Side-chain recognition between a nanobody and Rpa43

The target was Rpa43 of Schizosaccharomyces pombe, a subunit of DNA-directed RNA polymerase I, the enzyme that transcribes ribosomal RNA. The site considered here comprised several strands and neighbouring loops.

Target sequence: MPDLSLYKQTVDLYLSIAPGHSRDPLNAIQEHMDSMILSKLPRINGIVLAYDNIRFLEKSAKVMYDSPFSFIWVRVDVLVFSPKKGDCLEGKINLVSPSHIGLLILGIFNASIPRKSIPKDWIFIEPDTTEEQGRWKTNDGNILEPGKDLEFVVDGIQREAGLTMVQGTLANS

Starting nanobody sequence: QLQLVESGGGLVQAGGSMRLSCAASRNIYFYIVGWHRQAPGKQRELVAKINLATRKYADSVKGRFTISRDNTKNTVYLQMNSLKVEDTAVYYCAAYDVLKDETYWGQGTQVTVSS

All structures and outcomes described here were computed, and none was measured. Residues are numbered sequentially along each chain, not by an antibody scheme. Each trial altered the working design, meaning the best variant so far, which at first was the starting nanobody.

1. Binder alanine 53, in the CDR2 loop, was changed to arginine. The starting design could not be placed reliably on the target, so the alanine's contacts were unknown. The variant was predicted to be the weaker binder and was set aside. Its own placement was also uncertain, leaving no structural explanation.

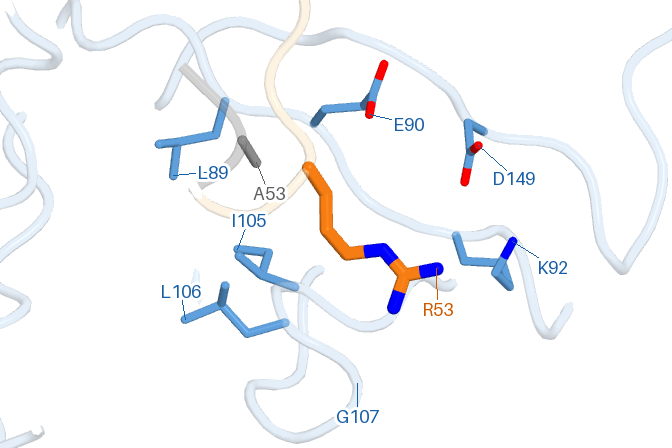
Alanine 53 to arginine, with the old side chain in gray, the new in orange, and target residues including Glu90, Ile105 and Leu106 in blue. Throughout, dashed lines are the polar contacts of just the one model drawn; the discussion ignores those that don't recur across predictions.

2. Three binder residues with no assignable contacts changed together: phenylalanine 30 to isoleucine in CDR1, isoleucine 50 to tyrosine in CDR2, and leucine 99 to asparagine in CDR3. The complex was expected to form less readily, and the set was dropped. No dependable binding mode emerged, and no single substitution could be blamed.

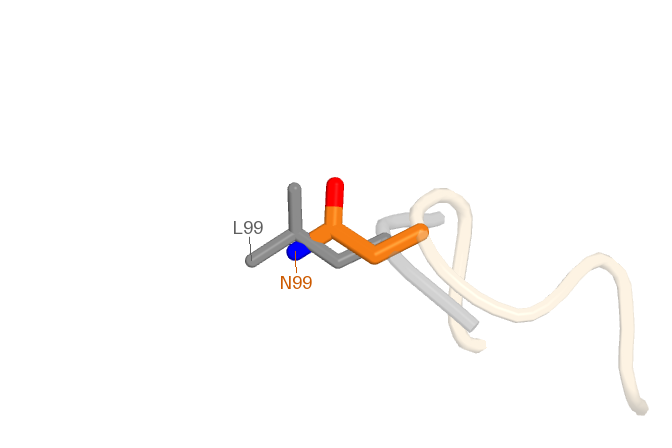
Leucine 99 to asparagine, with the old binder overlaid on the new pose and no target residue near enough to draw.

3. Binder leucine 52, in CDR2 and likewise without known partners, was changed to tyrosine. The modelled complex was likely looser than with the working design, which was retained. The geometry remained too doubtful to say why.

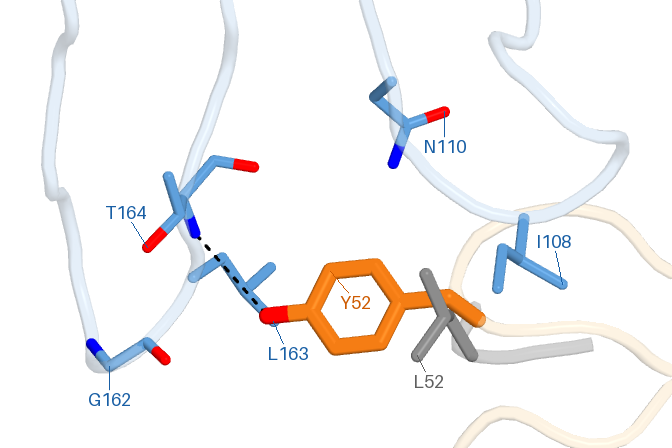
Leucine 52 to tyrosine near target Ile108, Asn110 and Leu163, with the old binder overlaid on the new pose.

4. Binder asparagine 51, another CDR2 residue of unknown contacts, was changed to tryptophan. By prediction, this variant was probably the weaker binder, and it was not kept. Where the large indole ring lay against the target could not be established.

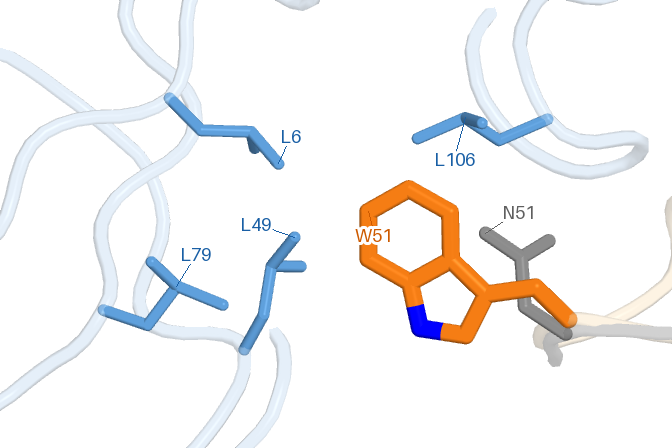
Asparagine 51 to tryptophan near target Leu6, Leu49, Leu79 and Leu106, with the old binder overlaid on the new pose.

5. This trial combined tyrosine 29 to phenylalanine, leucine 99 to aspartate and lysine 100 to histidine, all at binder positions with undefined contacts. The complex was predicted to form less readily, so the working design stood. Again there was no trustworthy structure to interpret.

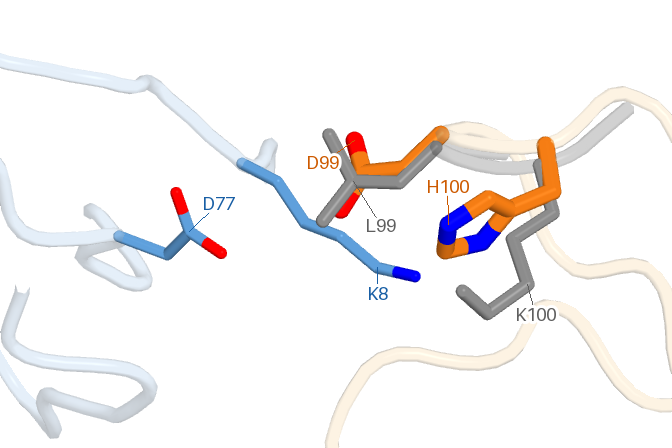
Leucine 99 to aspartate and lysine 100 to histidine near target Lys8 and Asp77, with the old binder overlaid on the new pose.

6. Binder phenylalanine 30 was changed to leucine, asparagine 51 to alanine and threonine 54 to serine; none had established partners. The computed complex was likely far tighter, and the variant became the working design. It had a well-defined orientation, with binder Leu30 against target Leu79 and binder Ala51 against target Leu4 and Leu6. Binder Ser54 touched target Leu4 and hydrogen-bonded to its backbone. All three side chains were smaller, which may have let the loops approach this leucine-rich surface, but their contributions could not be separated.

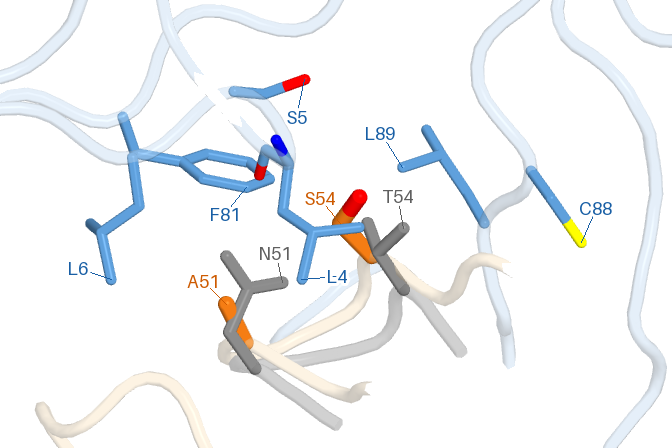
Threonine 54 to serine and asparagine 51 to alanine, with target residues including Leu4, Ser5, Leu6 and Phe81.

7. The binder substitutions were leucine 30 to tyrosine, arginine 55 to threonine and lysine 100 to arginine. Leu30 had touched target Leu79, and Lys100 had paired with target Asp52. Arg55 had made a backbone hydrogen bond with target Cys88 and salt bridges with target Glu90 and Glu151. The variant was predicted to bind far more weakly and was rejected. The binder shifted, its Tyr30 meeting target Ile37, Leu49 and Ala50 and its Thr55 only grazing target Lys92, while its Arg100 kept the existing salt bridge. Lost charge pairing at position 55 and added bulk at 30 were both plausible causes.

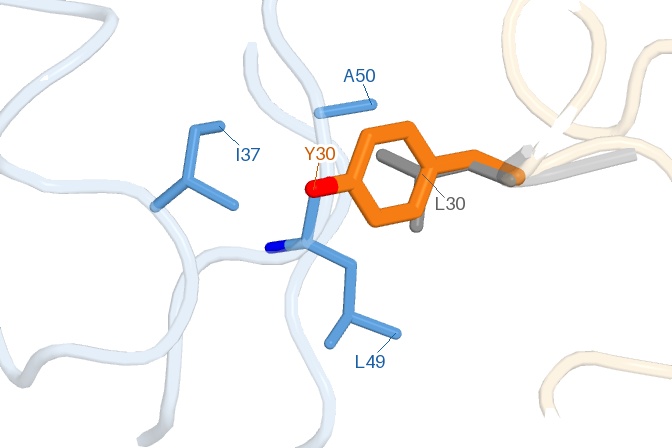
Leucine 30 to tyrosine beside target Ile37, Leu49 and Ala50, with the old binder overlaid on the new pose.

8. Binder alanine 53, which touched target Leu106 and shared a backbone hydrogen bond with target Glu90, was changed to tryptophan. The complex was expected to form much less readily, and alanine stayed. The tryptophan kept that bond and lay against target Glu90, Ile105 and Leu106, but binder Leu52 lost target Leu6, Phe81 and Leu106. The ring apparently made room for itself at the expense of its neighbour's hydrophobic packing.

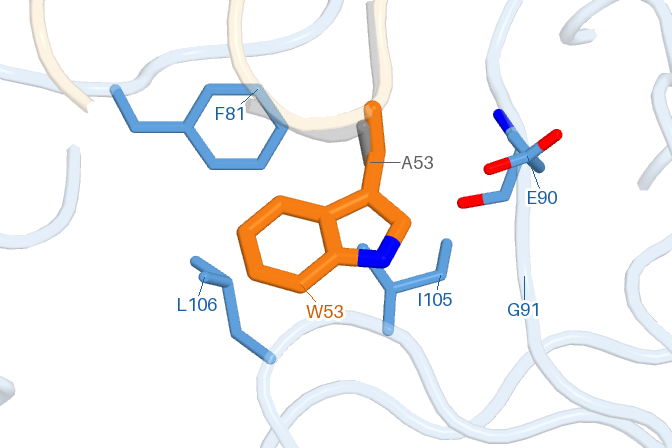
Alanine 53 to tryptophan among target Phe81, Glu90, Gly91, Ile105 and Leu106.

9. Alanine 53 to arginine was tried again, now from an alanine in contact with target Glu90 and Leu106. The modelled complex was likely far looser, and the substitution was discarded. The arginine gained a salt bridge with target Glu90, yet binder Leu52 left target Leu6, and polar links to target Asp3 and Leu4 disappeared. As with tryptophan, a large side chain here seemed to unsettle the surrounding loop.

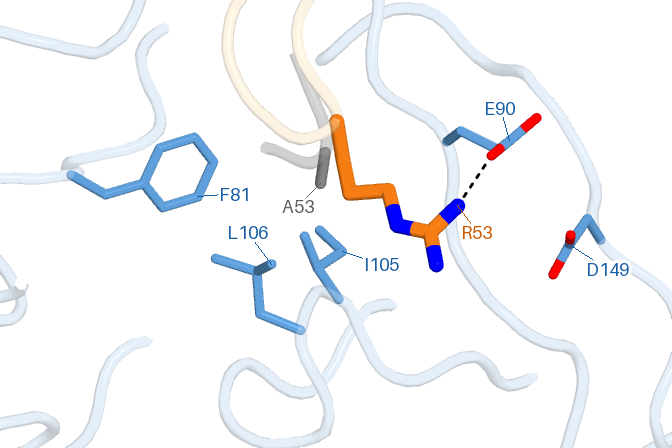
Alanine 53 to arginine among target Phe81, Glu90, Ile105, Leu106 and Asp149.

10. Binder lysine 56, a CDR2 residue resting on target Leu4, was changed to glycine. The variant was predicted to be a slightly stronger binder and became the working design. Gly56 made no lasting contact, binder Lys49 lost its salt bridge with target Asp3, and binder Ser54 lost its hydrogen bond to target Leu4. The contacts did not explain the gain, although glycine's backbone freedom may have eased the loop.

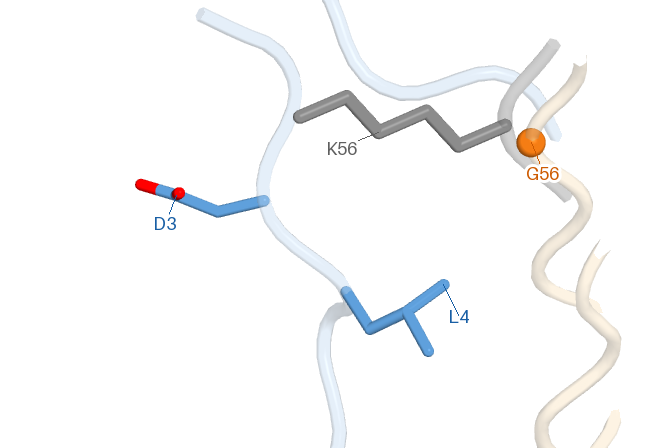
Lysine 56 to glycine beside target Asp3 and Leu4.

11. Binder serine 54, by then only brushing target Leu4, Ser5, Cys88 and Leu89, was changed to alanine. The complex was computed to form about as readily, and serine was retained. The alanine settled against target Leu4, while target Glu151 exchanged a hydrogen bond with binder Tyr57 for a salt bridge with binder Arg55. The serine hydroxyl appeared dispensable.

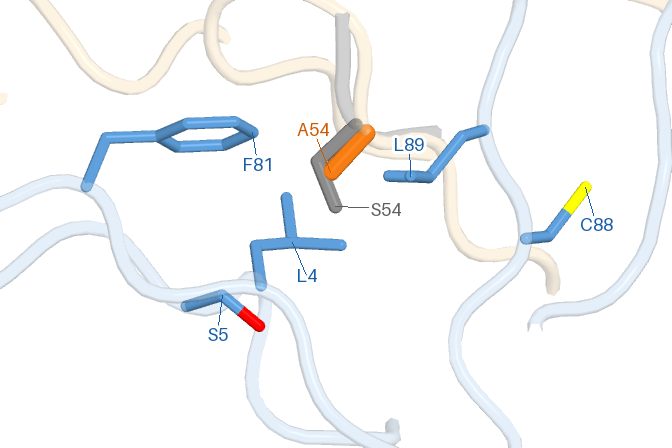
Serine 54 to alanine near target Leu4, Ser5, Phe81, Cys88 and Leu89.

12. Binder isoleucine 32 was changed to methionine, alanine 51 to isoleucine and lysine 100 to glutamine. The old residues had engaged target Leu4, Leu6 and Asp52, respectively. The predicted complex was far looser, and the set was rejected. The binder no longer took a reliable position. Crowding at position 51 or removal of the charge at 100 could have been responsible, and the methionine could not be excluded.

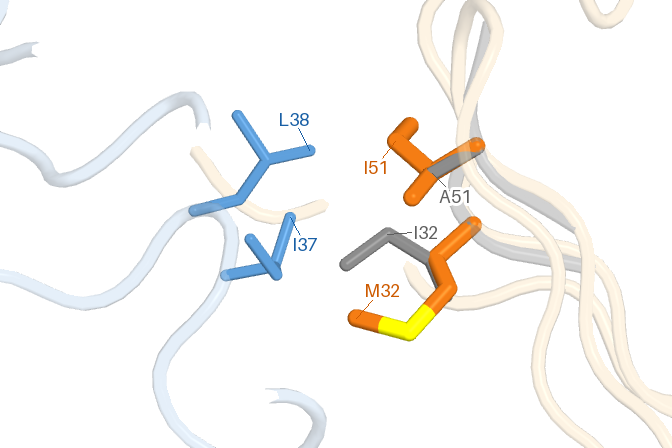
Alanine 51 to isoleucine and isoleucine 32 to methionine near target Ile37 and Leu38, with the old binder overlaid on the new pose.

13. Binder arginine 55, which bonded to the backbone of target Cys88 and formed a salt bridge with target Glu90, was changed to methionine. This variant was expected to be the weaker binder, so arginine stayed. Methionine preserved the backbone bond and lay along target Cys88, Leu89, Glu90 and Glu151, while binder Tyr57 lost its hydrogen bond to the last of these. Nonpolar contact seemed a poor replacement for positive charge beside two glutamates.

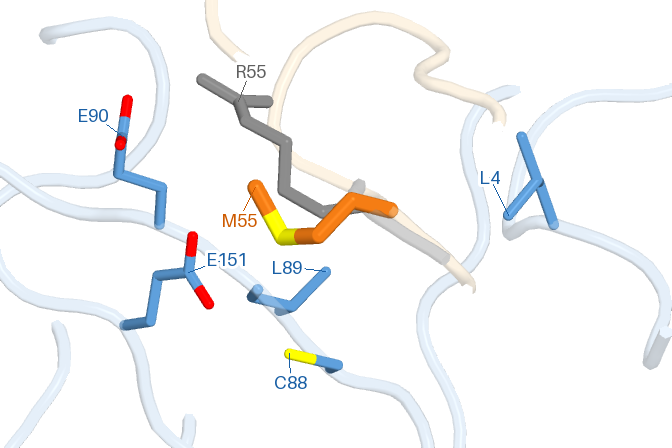
Arginine 55 to methionine, with target residues including Cys88, Glu90 and Glu151.

14. Binder leucine 52, nestled among target Leu6, Leu49, Phe81 and Leu106, was changed to methionine. The complex was predicted to form about as readily, and the working design was unchanged. Methionine reached the same four residues, suggesting that this hydrophobic patch accepted a flexible side chain of similar size.

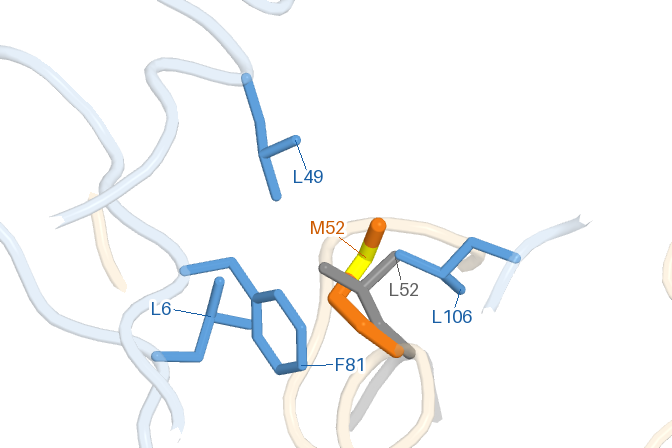
Leucine 52 to methionine among target Leu6, Leu49, Phe81 and Leu106.

15. The binder received tyrosine 31 to aspartate, alanine 53 to valine and arginine 55 to lysine. Tyr31 had no persistent partner, Ala53 had met target Glu90 and Leu106, and Arg55 had met target Cys88 and Glu90. The modelled complex was likely no different in strength, and the set was not adopted. Binder Asp31 stayed unengaged, the valine touched target Phe81, Ile105 and Leu106, and the lysine paired with target Glu90 and Glu151. Both backbone bonds survived. Lysine probably preserved the useful charge, while packing lost by binder Leu52 and Leu99 may have offset any gains.

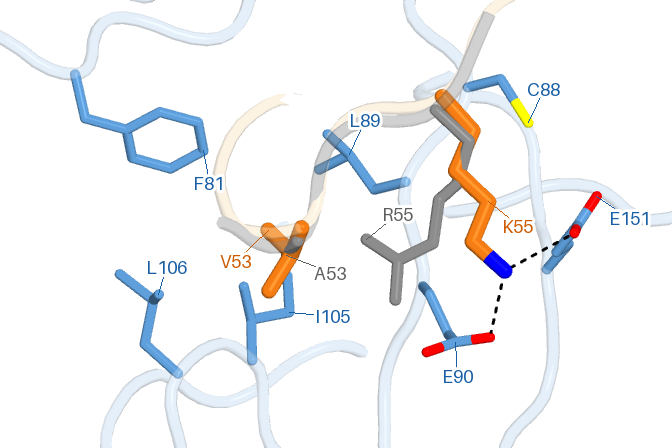
Alanine 53 to valine and arginine 55 to lysine, with target residues including Phe81, Glu90, Leu106 and Glu151.

16. Binder leucine 52, still against target Leu6, Leu49, Phe81 and Leu106, was changed to valine. By prediction, the variant was probably a slightly stronger binder, and it became the working design. Valine kept the first three contacts and gave up the fourth. Its compact, less flexible side chain may have fitted more easily, though the contacts alone did not account for the gain.

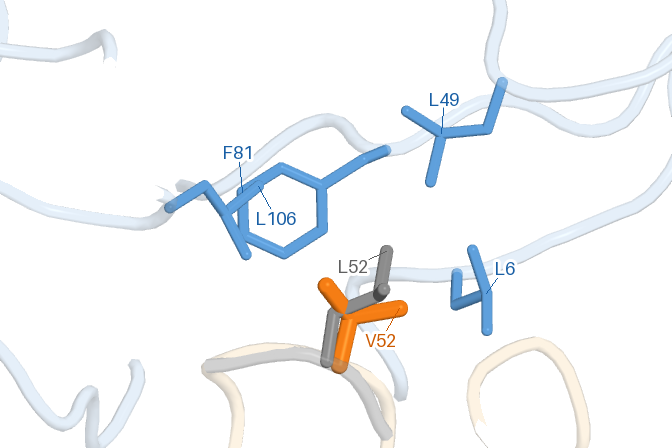
Leucine 52 to valine among target Leu6, Leu49, Phe81 and Leu106.

17. Binder alanine 51 was changed to serine, alanine 53 to valine and serine 54 to alanine. On the target, the first had touched Leu6, the second Glu90 and Leu106, and the third had hydrogen-bonded to Ser5. The complex was expected to form less readily, and the set was dropped. The new serine and alanine both met target Leu4, and the valine spread over target Leu6, Phe81, Leu89 and Leu106. Binder Val52 lost target Phe81, and binder Arg55 lost its backbone bond with target Cys88. Together the substitutions may have unseated the loop.

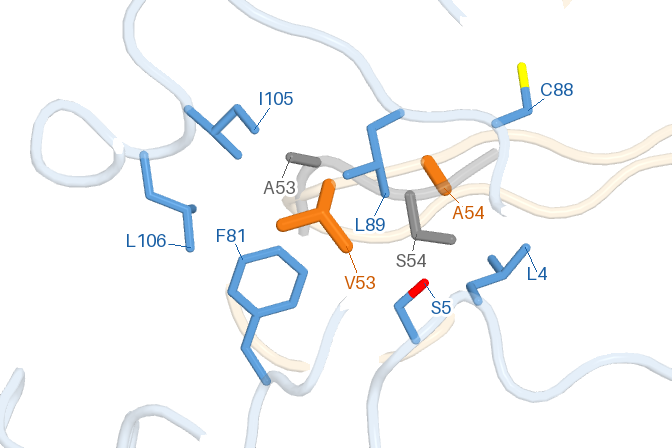
Alanine 53 to valine and serine 54 to alanine, with target residues including Leu4, Phe81, Leu89 and Leu106.

The best design overall came from trial 16 and was predicted to bind far better than the start, through a confidently modelled interface. It carried phenylalanine 30 to leucine, asparagine 51 to alanine, leucine 52 to valine, threonine 54 to serine and lysine 56 to glycine.

Final sequence: QLQLVESGGGLVQAGGSMRLSCAASRNIYLYIVGWHRQAPGKQRELVAKIAVASRGYADSVKGRFTISRDNTKNTVYLQMNSLKVEDTAVYYCAAYDVLKDETYWGQGTQVTVSS

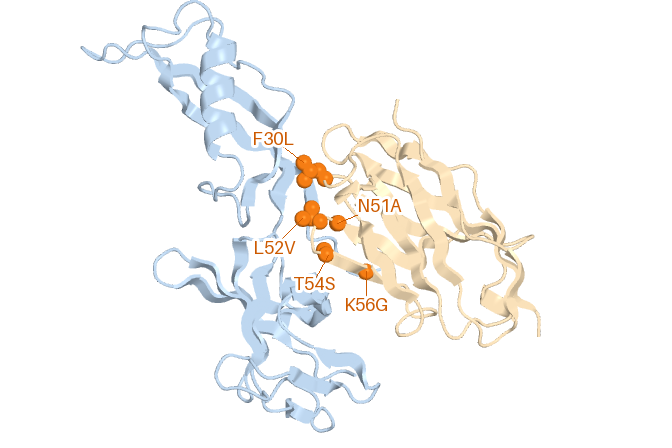
The whole final complex, with the target in pale blue, the binder in pale orange and side chains that differ from the start as orange spheres.

The predictions favored a compact CDR2, held by backbone hydrogen bonds from binder positions 53 and 55 to target Glu90 and Cys88. In that loop they favored alanine at 51 and 53, serine or alanine at 54 and, slightly, glycine at 56, although the evidence for alanine 51 came from combined substitutions. Position 52 suited a modest hydrophobic side chain against target Leu6, Leu49 and Phe81, with valine narrowly ahead. Position 55 suited a positive charge facing target Glu90 and Glu151.

Around this core, binder Leu30, Val98 and Leu99 covered target Leu79 and nearby strand residues, and binder Lys100 paired with target Asp52, though none of these was tested alone. The predictions disfavored tryptophan or arginine at 53 and loss of the charge at 55, and less certainly bulk at 51 or an aromatic ring at 30. Extra contacts at one position often brought no predicted benefit when neighbouring residues lost theirs.